# Designing a minibinder against 6-carboxy-5,6,7,8-tetrahydropterin synthase

This site on 6-carboxy-5,6,7,8-tetrahydropterin synthase from Bergeyella porcorum mixes nonpolar side chains with histidines, acids and lysines. A binder has to cover the greasy surface while accommodating polar neighbours that are costly to strip of water.

Target sequence: MIRITKIFTFETAHVLYNYDGKCKNMHGHSYKLFVTVKGTPINDVEHPKNGMVVDFGDIKTIVKEEIVDVWDHAVLINAGSPHKVLGEDLEQKGHKVIYCNFQPTCENMLYEIAAKIKQRLSGDVTLAYLKLHETENSYGEWFAEEN

Starting design, a 94-residue minibinder: GLERRARRAYRIARRYRRQLRRLLRYARRTGAPKIIIILIKMLIRKNNRLMKELEEAEGDEAQDVVDDVEKHLGNAAKYIAIYSNTVEENARAQ

Structure prediction before any mutation:
Amino acid sequence: MIRITKIFTFETAHVLYNYDGKCKNMHGHSYKLFVTVKGTPINDVEHPKNGMVVDFGDIKTIVKEEIVDVWDHAVLINAGSPHKVLGEDLEQKGHKVIYCNFQPTCENMLYEIAAKIKQRLSGDVTLAYLKLHETENSYGEWFAEEN
Amino acid sequence: GLERRARRAYRIARRYRRQLRRLLRYARRTGAPKIIIILIKMLIRKNNRLMKELEEAEGDEAQDVVDDVEKHLGNAAKYIAIYSNTVEENARAQ
């Protein structure tokens, strides 16, 4: 088994309901997402992707379509919070808003990312690991072995 | 070719950096809502990062970097317009 990783970045703001930290409940982050899949390299000289676990371009397409292009420059809002009113105002003005059925913390975003990517992978290639940097020095991890 | 696309993309990104920095200063001076300040800053950060990636791009990665920057520039034009309109609306309401 070989692991391969592709790295993505996106800029996303989120609004956290009932947050008691010192920072305000609205934040914008430059997220850095590491997506690690695993499998056995194809060993078939007639296969157009011989020697690959998976084409990095296919991983790029999956992650961009499911996560990066969806969340980039969006404001993530917990749909069950009073901030839905802020979201409606922003949408009326043309801003990109995504309503989540979860509190949009790094941890919950990781759960959502894992679910979306797993639905797109073939049975021989599996999602092994995610790392999501919220800042340069702060990140969450998702391990397939623990989920 | 790819080199010409890269140079053009860099020039546009540099123009957008200037526009966005001016917009941010204006937004702060006129008391724009915090979420709008955040959105402008996020676009500046992405624009700056992609300019750096263009400077460093080489080999097969250069195609992907140029593609990503061109997509960013198309989106940025739209976001700059939206953010500018919101900032102006707020300023007139002051």
């Amino acid at each position: 088994m070989i692991r391969i990783t592709k790295i993505f970045t996106f800029e996303t703001a989120h609004v956290l309901y009932n947050y008691d930290g010192k920072c305000k409940n609205m934040h914008g982050h430059s997220y850095k997402l590491f997506v690690t899949v695993k499998g056995t390299p194809i060993n078939d000289v007639e296969h157009p992707k011989n020697g690959m676990v998976v084409d990095f371009g296919d991983i790029k397409t999956i992650v961009k379509e499911e996560i990066v292009d969806v969340w980039d420059h969006a404001v993530l809002i917990n749909a069950g919070s009073p901030h839905k009113v802020l979201g409606e105002d922003l949408e009326q003005k043309g801003h990109k808003v995504i309503y989540c059925n979860f509190q949009p913390t790094c941890e919950n975003m990781l759960y959502e990312i894992a679910a979306k990517i797993k639905q797109r992978l073939s049975g021989d290639v599996t999602l092994a690991y995610l790392k999501l940097h919220e800042t340069e020095n702060s990140y969450g991890e998702w391990f397939a072995e623990e989920n | 070719g790819l080199e010409r696309r890269a140079r053009r993309a860099y020039r546009i990104a540099r123009r957008y950096r200037r526009q966005l920095r001016r917009l941010l200063r204006y937004a702060r001076r006129t008391g724009a809502p915090k979420i709008i300040i955040i959105l402008i800053k996020m676009l500046i950060r992405k624009n700056n990062r992609l300019m750096k990636e263009l400077e460093e791009a080489e080999g097969d990665e250069a195609q992907d970097v140029v593609d990503d920057v061109e997509k960013h520039l198309g989106n940025a034009a739209k976001y700059i317009a939206i953010y500018s309109n919101t900032v102006e609306e707020n300023a007139r309401a002051q």

All structures here are computed, and each replacement's effect is inferred from a model's assessment of the interface, not from measurement. Every candidate is made from the best design so far and compared with it.

## Helix 3 and the target's His73 to His95 surface

The first candidate changes binder Tyr79 to Gln, with no appreciable effect on predicted binding. The tyrosine rests against target His73, which glutamine only grazes, so this ring contact appears dispensable.

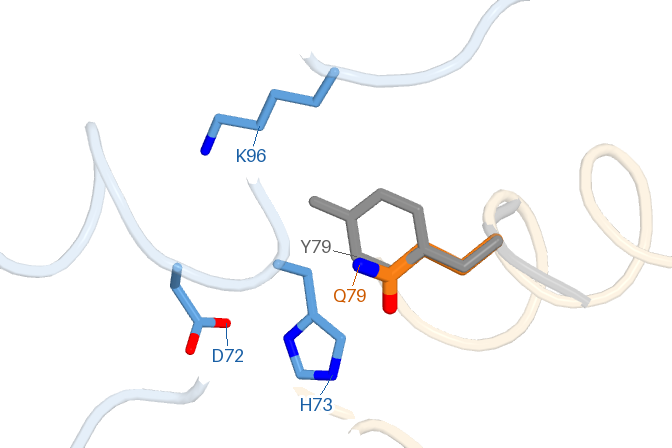
Tyr79 to Gln near target Asp72, His73 and Lys96, with the old side chain gray, the new one orange and target residues blue. Each close-up shows one of several predicted models, with close polar atoms joined by dashes; the text counts only contacts that most of the models share.

Replacing Glu89 with Asn also leaves predicted binding about the same. The glutamate only brushes target Lys93, so little is given up when the shorter asparagine makes no lasting contact.

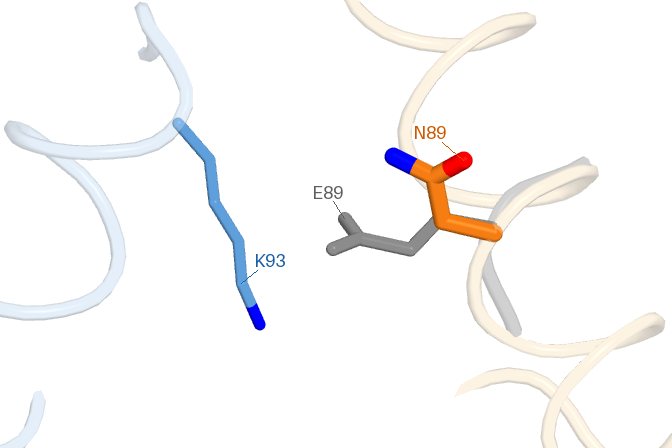
Glu89 to Asn beside target Lys93.

Ile82 to Ser is predicted to weaken binding. Isoleucine lies against target Gly94 and His95, whereas the small, polar serine has no stable partner. Binder Tyr83 and Thr86 also lose hold of His95, and binder Lys46 leaves target His73, although binder Tyr79 gains packing and a hydrogen bond with His95. The isoleucine probably helps seat helix 3.

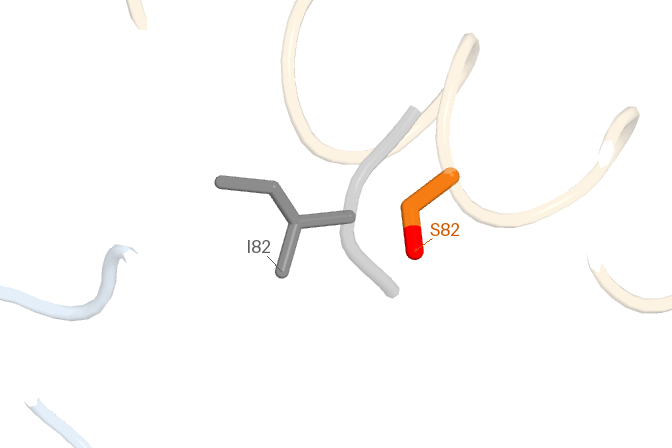
Ile82 to Ser, with the old binder laid onto the new pose and no target residue close enough to draw.

## Helix 2 and the target's Lys24, Val75 and Glu11

Lys34 to Thr makes little difference to predicted binding. The binder's lysine lies against target Lys24, bringing like charges together, and threonine removes both the contact and the possible repulsion.

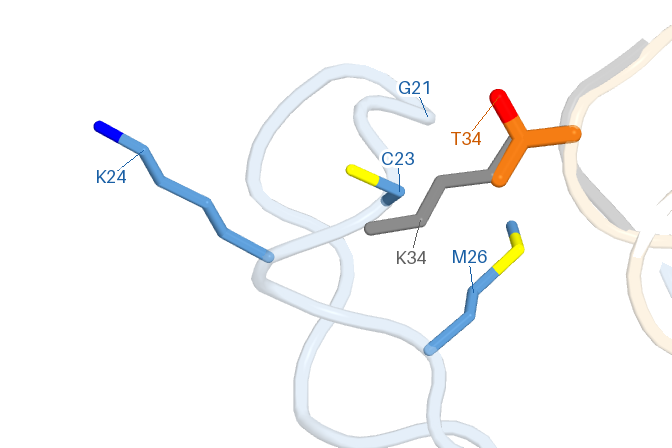
Lys34 to Thr near target Gly21, Cys23, Lys24 and Met26.

Reversing the charge, Lys34 to Glu, is likewise predicted to be neutral. Glutamate keeps the packing on target Lys24 and forms a salt bridge with it. Water may screen this pair enough that its charges count for little.

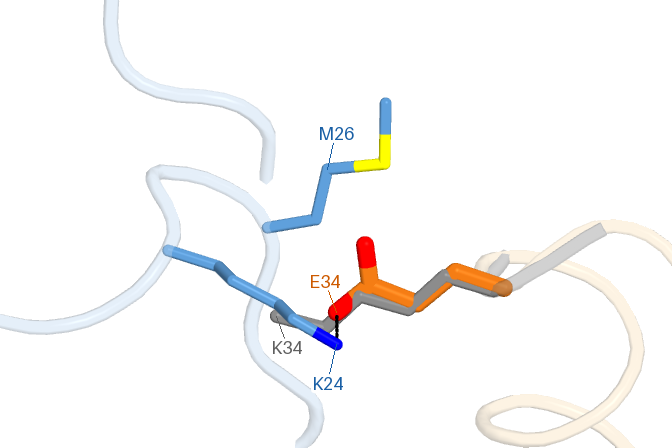
Lys34 to Glu near target Lys24 and Met26.

At the next position, Ile35 to Asn is predicted to weaken binding. Isoleucine fits against target Val75 and Leu90, while asparagine touches target Met26 instead, and binder Leu39 also comes away from Val75. A polar amide is probably a poor cover for this hydrophobic patch.

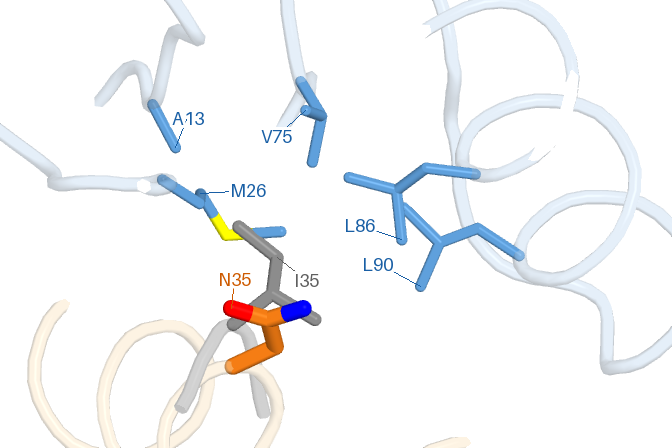
Ile35 to Asn among target Ala13, Met26, Val75, Leu86 and Leu90.

With Arg45 to Asn, predicted binding holds roughly steady. Arginine forms a salt bridge with target Glu11 and hydrogen bonds to target Ser30 and the Gly28 backbone, while asparagine scarcely reaches Glu11 and Ser30. The contacts do not explain why losing this network costs so little.

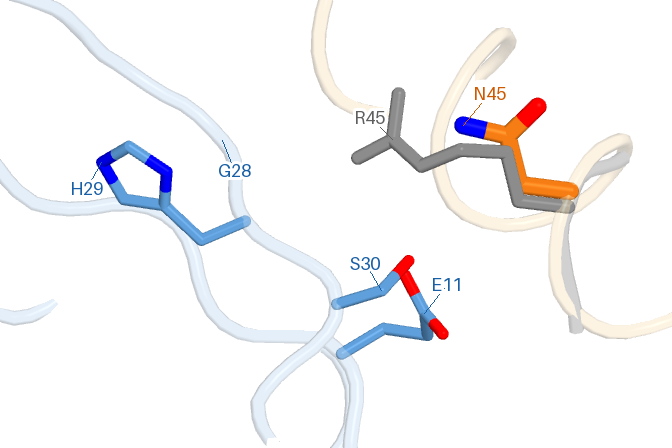
Arg45 to Asn near target Glu11, Gly28, His29 and Ser30.

## Helix 3 at the target's His73 and Gly94

Tyr79 to Glu has no clear effect on predicted binding. Glutamate lies against target His73 as tyrosine does. Together with the glutamine candidate, this suggests that the position does not need an aromatic ring.

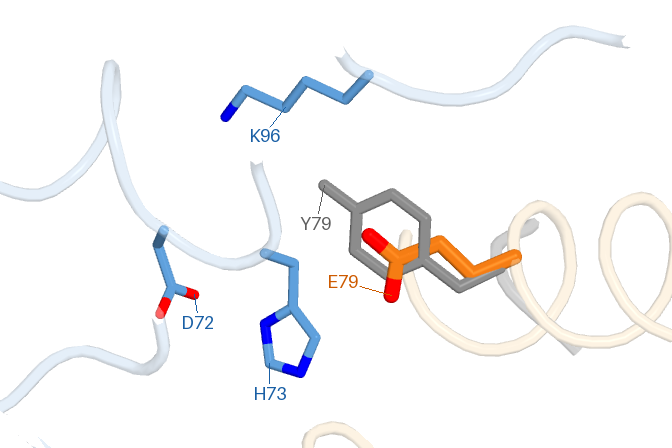
Tyr79 to Glu near target Asp72, His73 and Lys96.

Changing Ile82 to Gln is predicted to weaken binding. Glutamine trades the packing on target Gly94 and His95 for a hydrogen bond to the backbone of target Lys93. As with serine, binder Tyr79 engages His95, while Thr86 loses its bond there and Lys46 leaves target His73. Both a short and a long polar residue fall behind, which points to a need for nonpolar bulk.

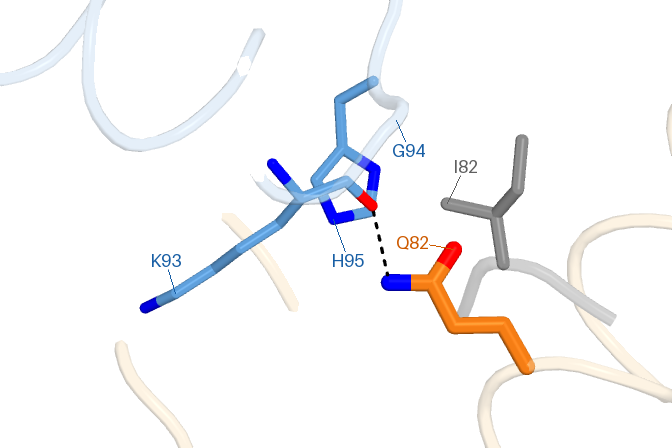
Ile82 to Gln beside target Lys93, Gly94 and His95.

## The rim at the target's Lys24 and Lys93

For Lys34 to Phe, predicted binding stays much as it is. The ring takes over the contact with target Lys24 without bringing a positive charge.

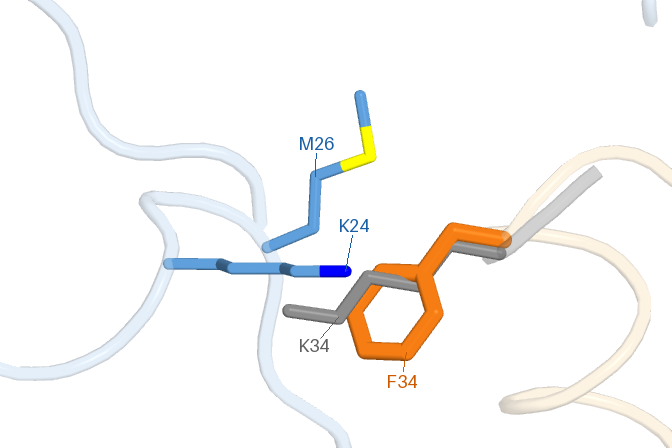
Lys34 to Phe near target Lys24 and Met26.

Nor does Lys34 to Met shift predicted binding. Methionine also leans on target Lys24. With charged, polar, aromatic and flexible nonpolar residues all comparable, position 34 seems peripheral.

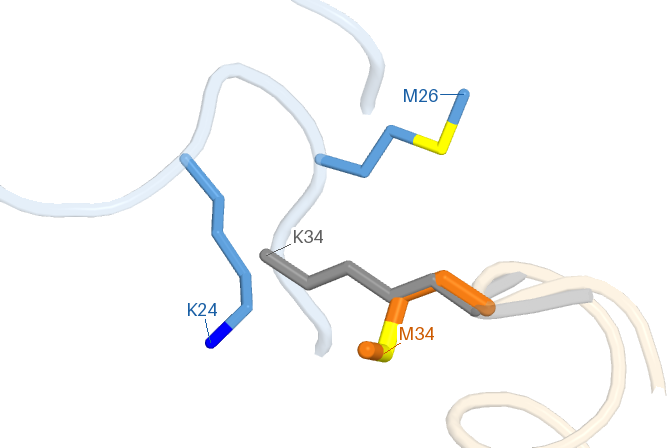
Lys34 to Met near target Lys24 and Met26.

Glu89 to Arg is neutral in the prediction too. Like glutamate, arginine only skims target Lys93, probably too loosely for its charge to matter. Binder Thr86 adds packing on target His95, to no evident benefit.

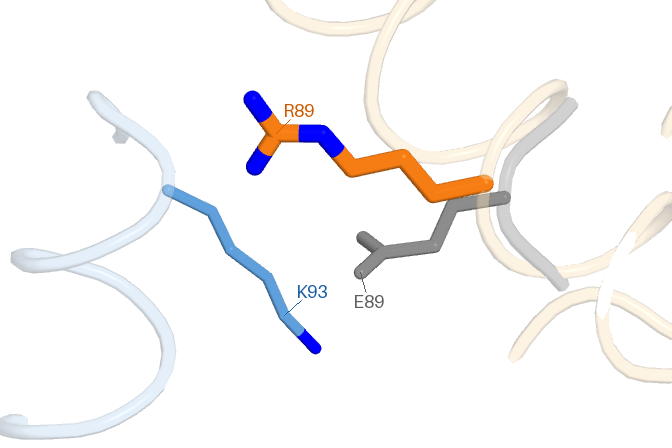
Glu89 to Arg beside target Lys93.

## The target's His73, His95 and Asp72

Leu43 to Gln leaves predicted binding essentially unchanged. Glutamine preserves leucine's packing on target His73 and adds a hydrogen bond, which may only repay the cost of taking its amide out of water.

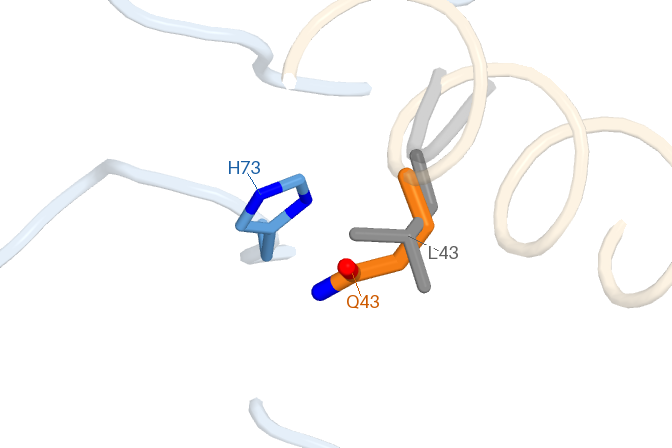
Leu43 to Gln against target His73.

Binder His72 to Asp, in helix 3, is predicted to strengthen binding, and this candidate becomes the best design so far. Neither side chain has a persistent target contact, and binder Lys71 loses its salt bridge with target Asp69. The contacts therefore do not account for the gain, which may be indirect.

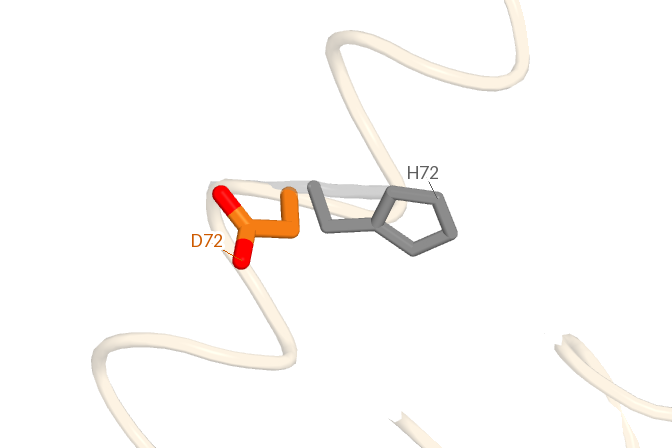
Binder His72 to Asp, with no target residue close enough to draw.

On this new background, Ile36 to Asn hardly alters predicted binding. Isoleucine lightly touches target Leu90 and His95, and asparagine only Leu90. Binder Leu39 leaves His95 as Thr86 packs onto it, binder Leu43 and Lys46 leave target His73, and binder Asp72 nears the target's own Asp72. Position 36 may tolerate an amide better than position 35 because it is less engaged.

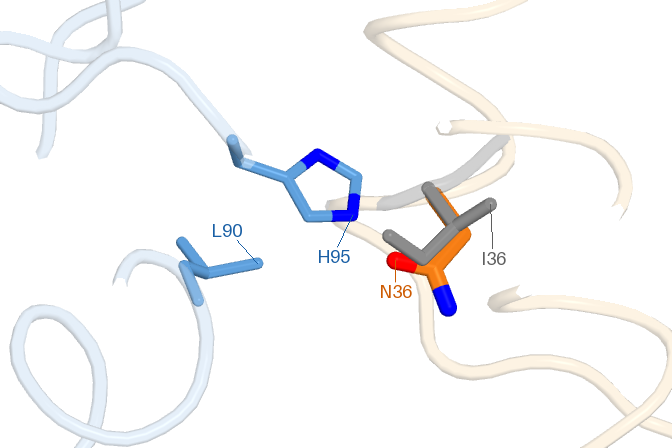
Ile36 to Asn near target Leu90 and His95.

Leu43 to Gln, now in the design carrying Asp72, again gives about the same predicted binding. Glutamine keeps the packing and adds a hydrogen bond to target His73, while binder Lys46 loses contact with that ring. Leucine stays in the design.

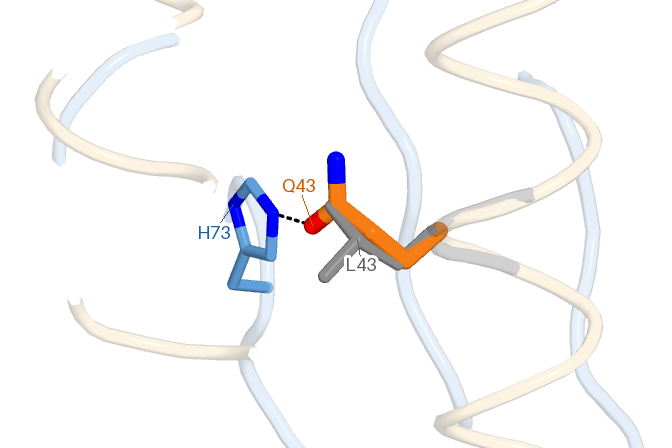
Leu43 to Gln against target His73, in the binder carrying Asp72.

Tyr83 to Arg is predicted to strengthen binding, and it joins Asp72 in the best design so far. Tyrosine packs against target His95, whereas arginine hydrogen bonds to it. Binder Ile36 also settles onto His95 and Tyr79 onto target Lys96, although Leu43 leaves target His73 and the two Asp72 residues draw close. A long, flexible donor plausibly suits this histidine, though the surrounding shifts may contribute.

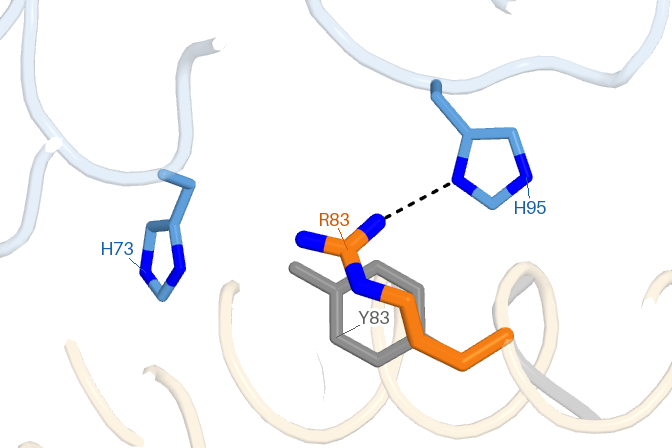
Tyr83 to Arg near target His73 and His95.

Lys46 to Gln is predicted to weaken binding, so it is not kept. Both side chains lie against target Glu11, but glutamine exchanges the salt bridge with target Asp72 for a hydrogen bond to target His73. A positive charge between these two acids probably matters more than a neutral bond.

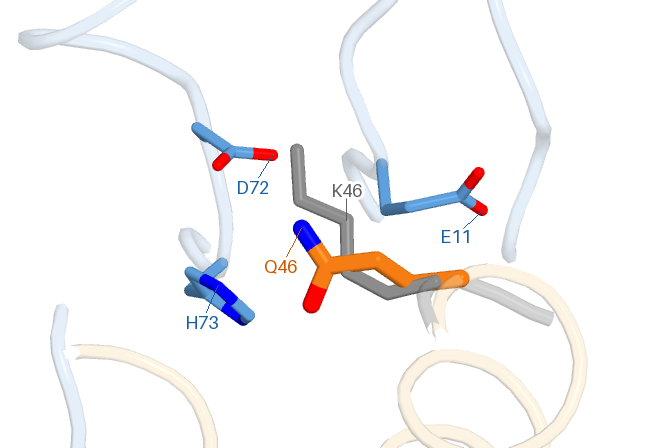
Lys46 to Gln near target Glu11, Asp72 and His73.

## What this target wants from a binder

The best design overall carries His72 to Asp and Tyr83 to Arg. Its modelled interface is confident, and it is predicted to bind far more strongly than the starting design.

Final sequence: GLERRARRAYRIARRYRRQLRRLLRYARRTGAPKIIIILIKMLIRKNNRLMKELEEAEGDEAQDVVDDVEKDLGNAAKYIAIRSNTVEENARAQ

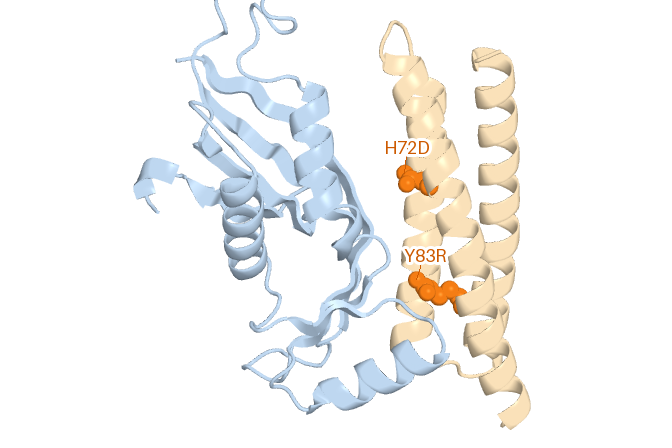
The final complex, with the target pale blue, the binder pale orange and the side chains that differ from the start as orange spheres.

The predictions favor nonpolar side chains at binder position 35, against target Met26, Val75 and Leu90, and at 82, against target Gly94 and His95. Binder Ile38, Leu39 and Met42 extend the hydrophobic face in the model, though none is tested by replacement.

Among polar residues, the predictions favor a positive charge at binder position 46, facing target Asp72, and arginine at 83, bonding to target His95 alongside binder Thr86. Aspartate is preferred to histidine at binder position 72, for reasons that remain unclear.

Binder positions 34, 36, 43, 45, 79 and 89 tolerate the replacements tried, and a new salt bridge or hydrogen bond does not guarantee a predicted gain. The changes to avoid are polar residues in place of Ile35 or Ile82, and loss of the charge on Lys46.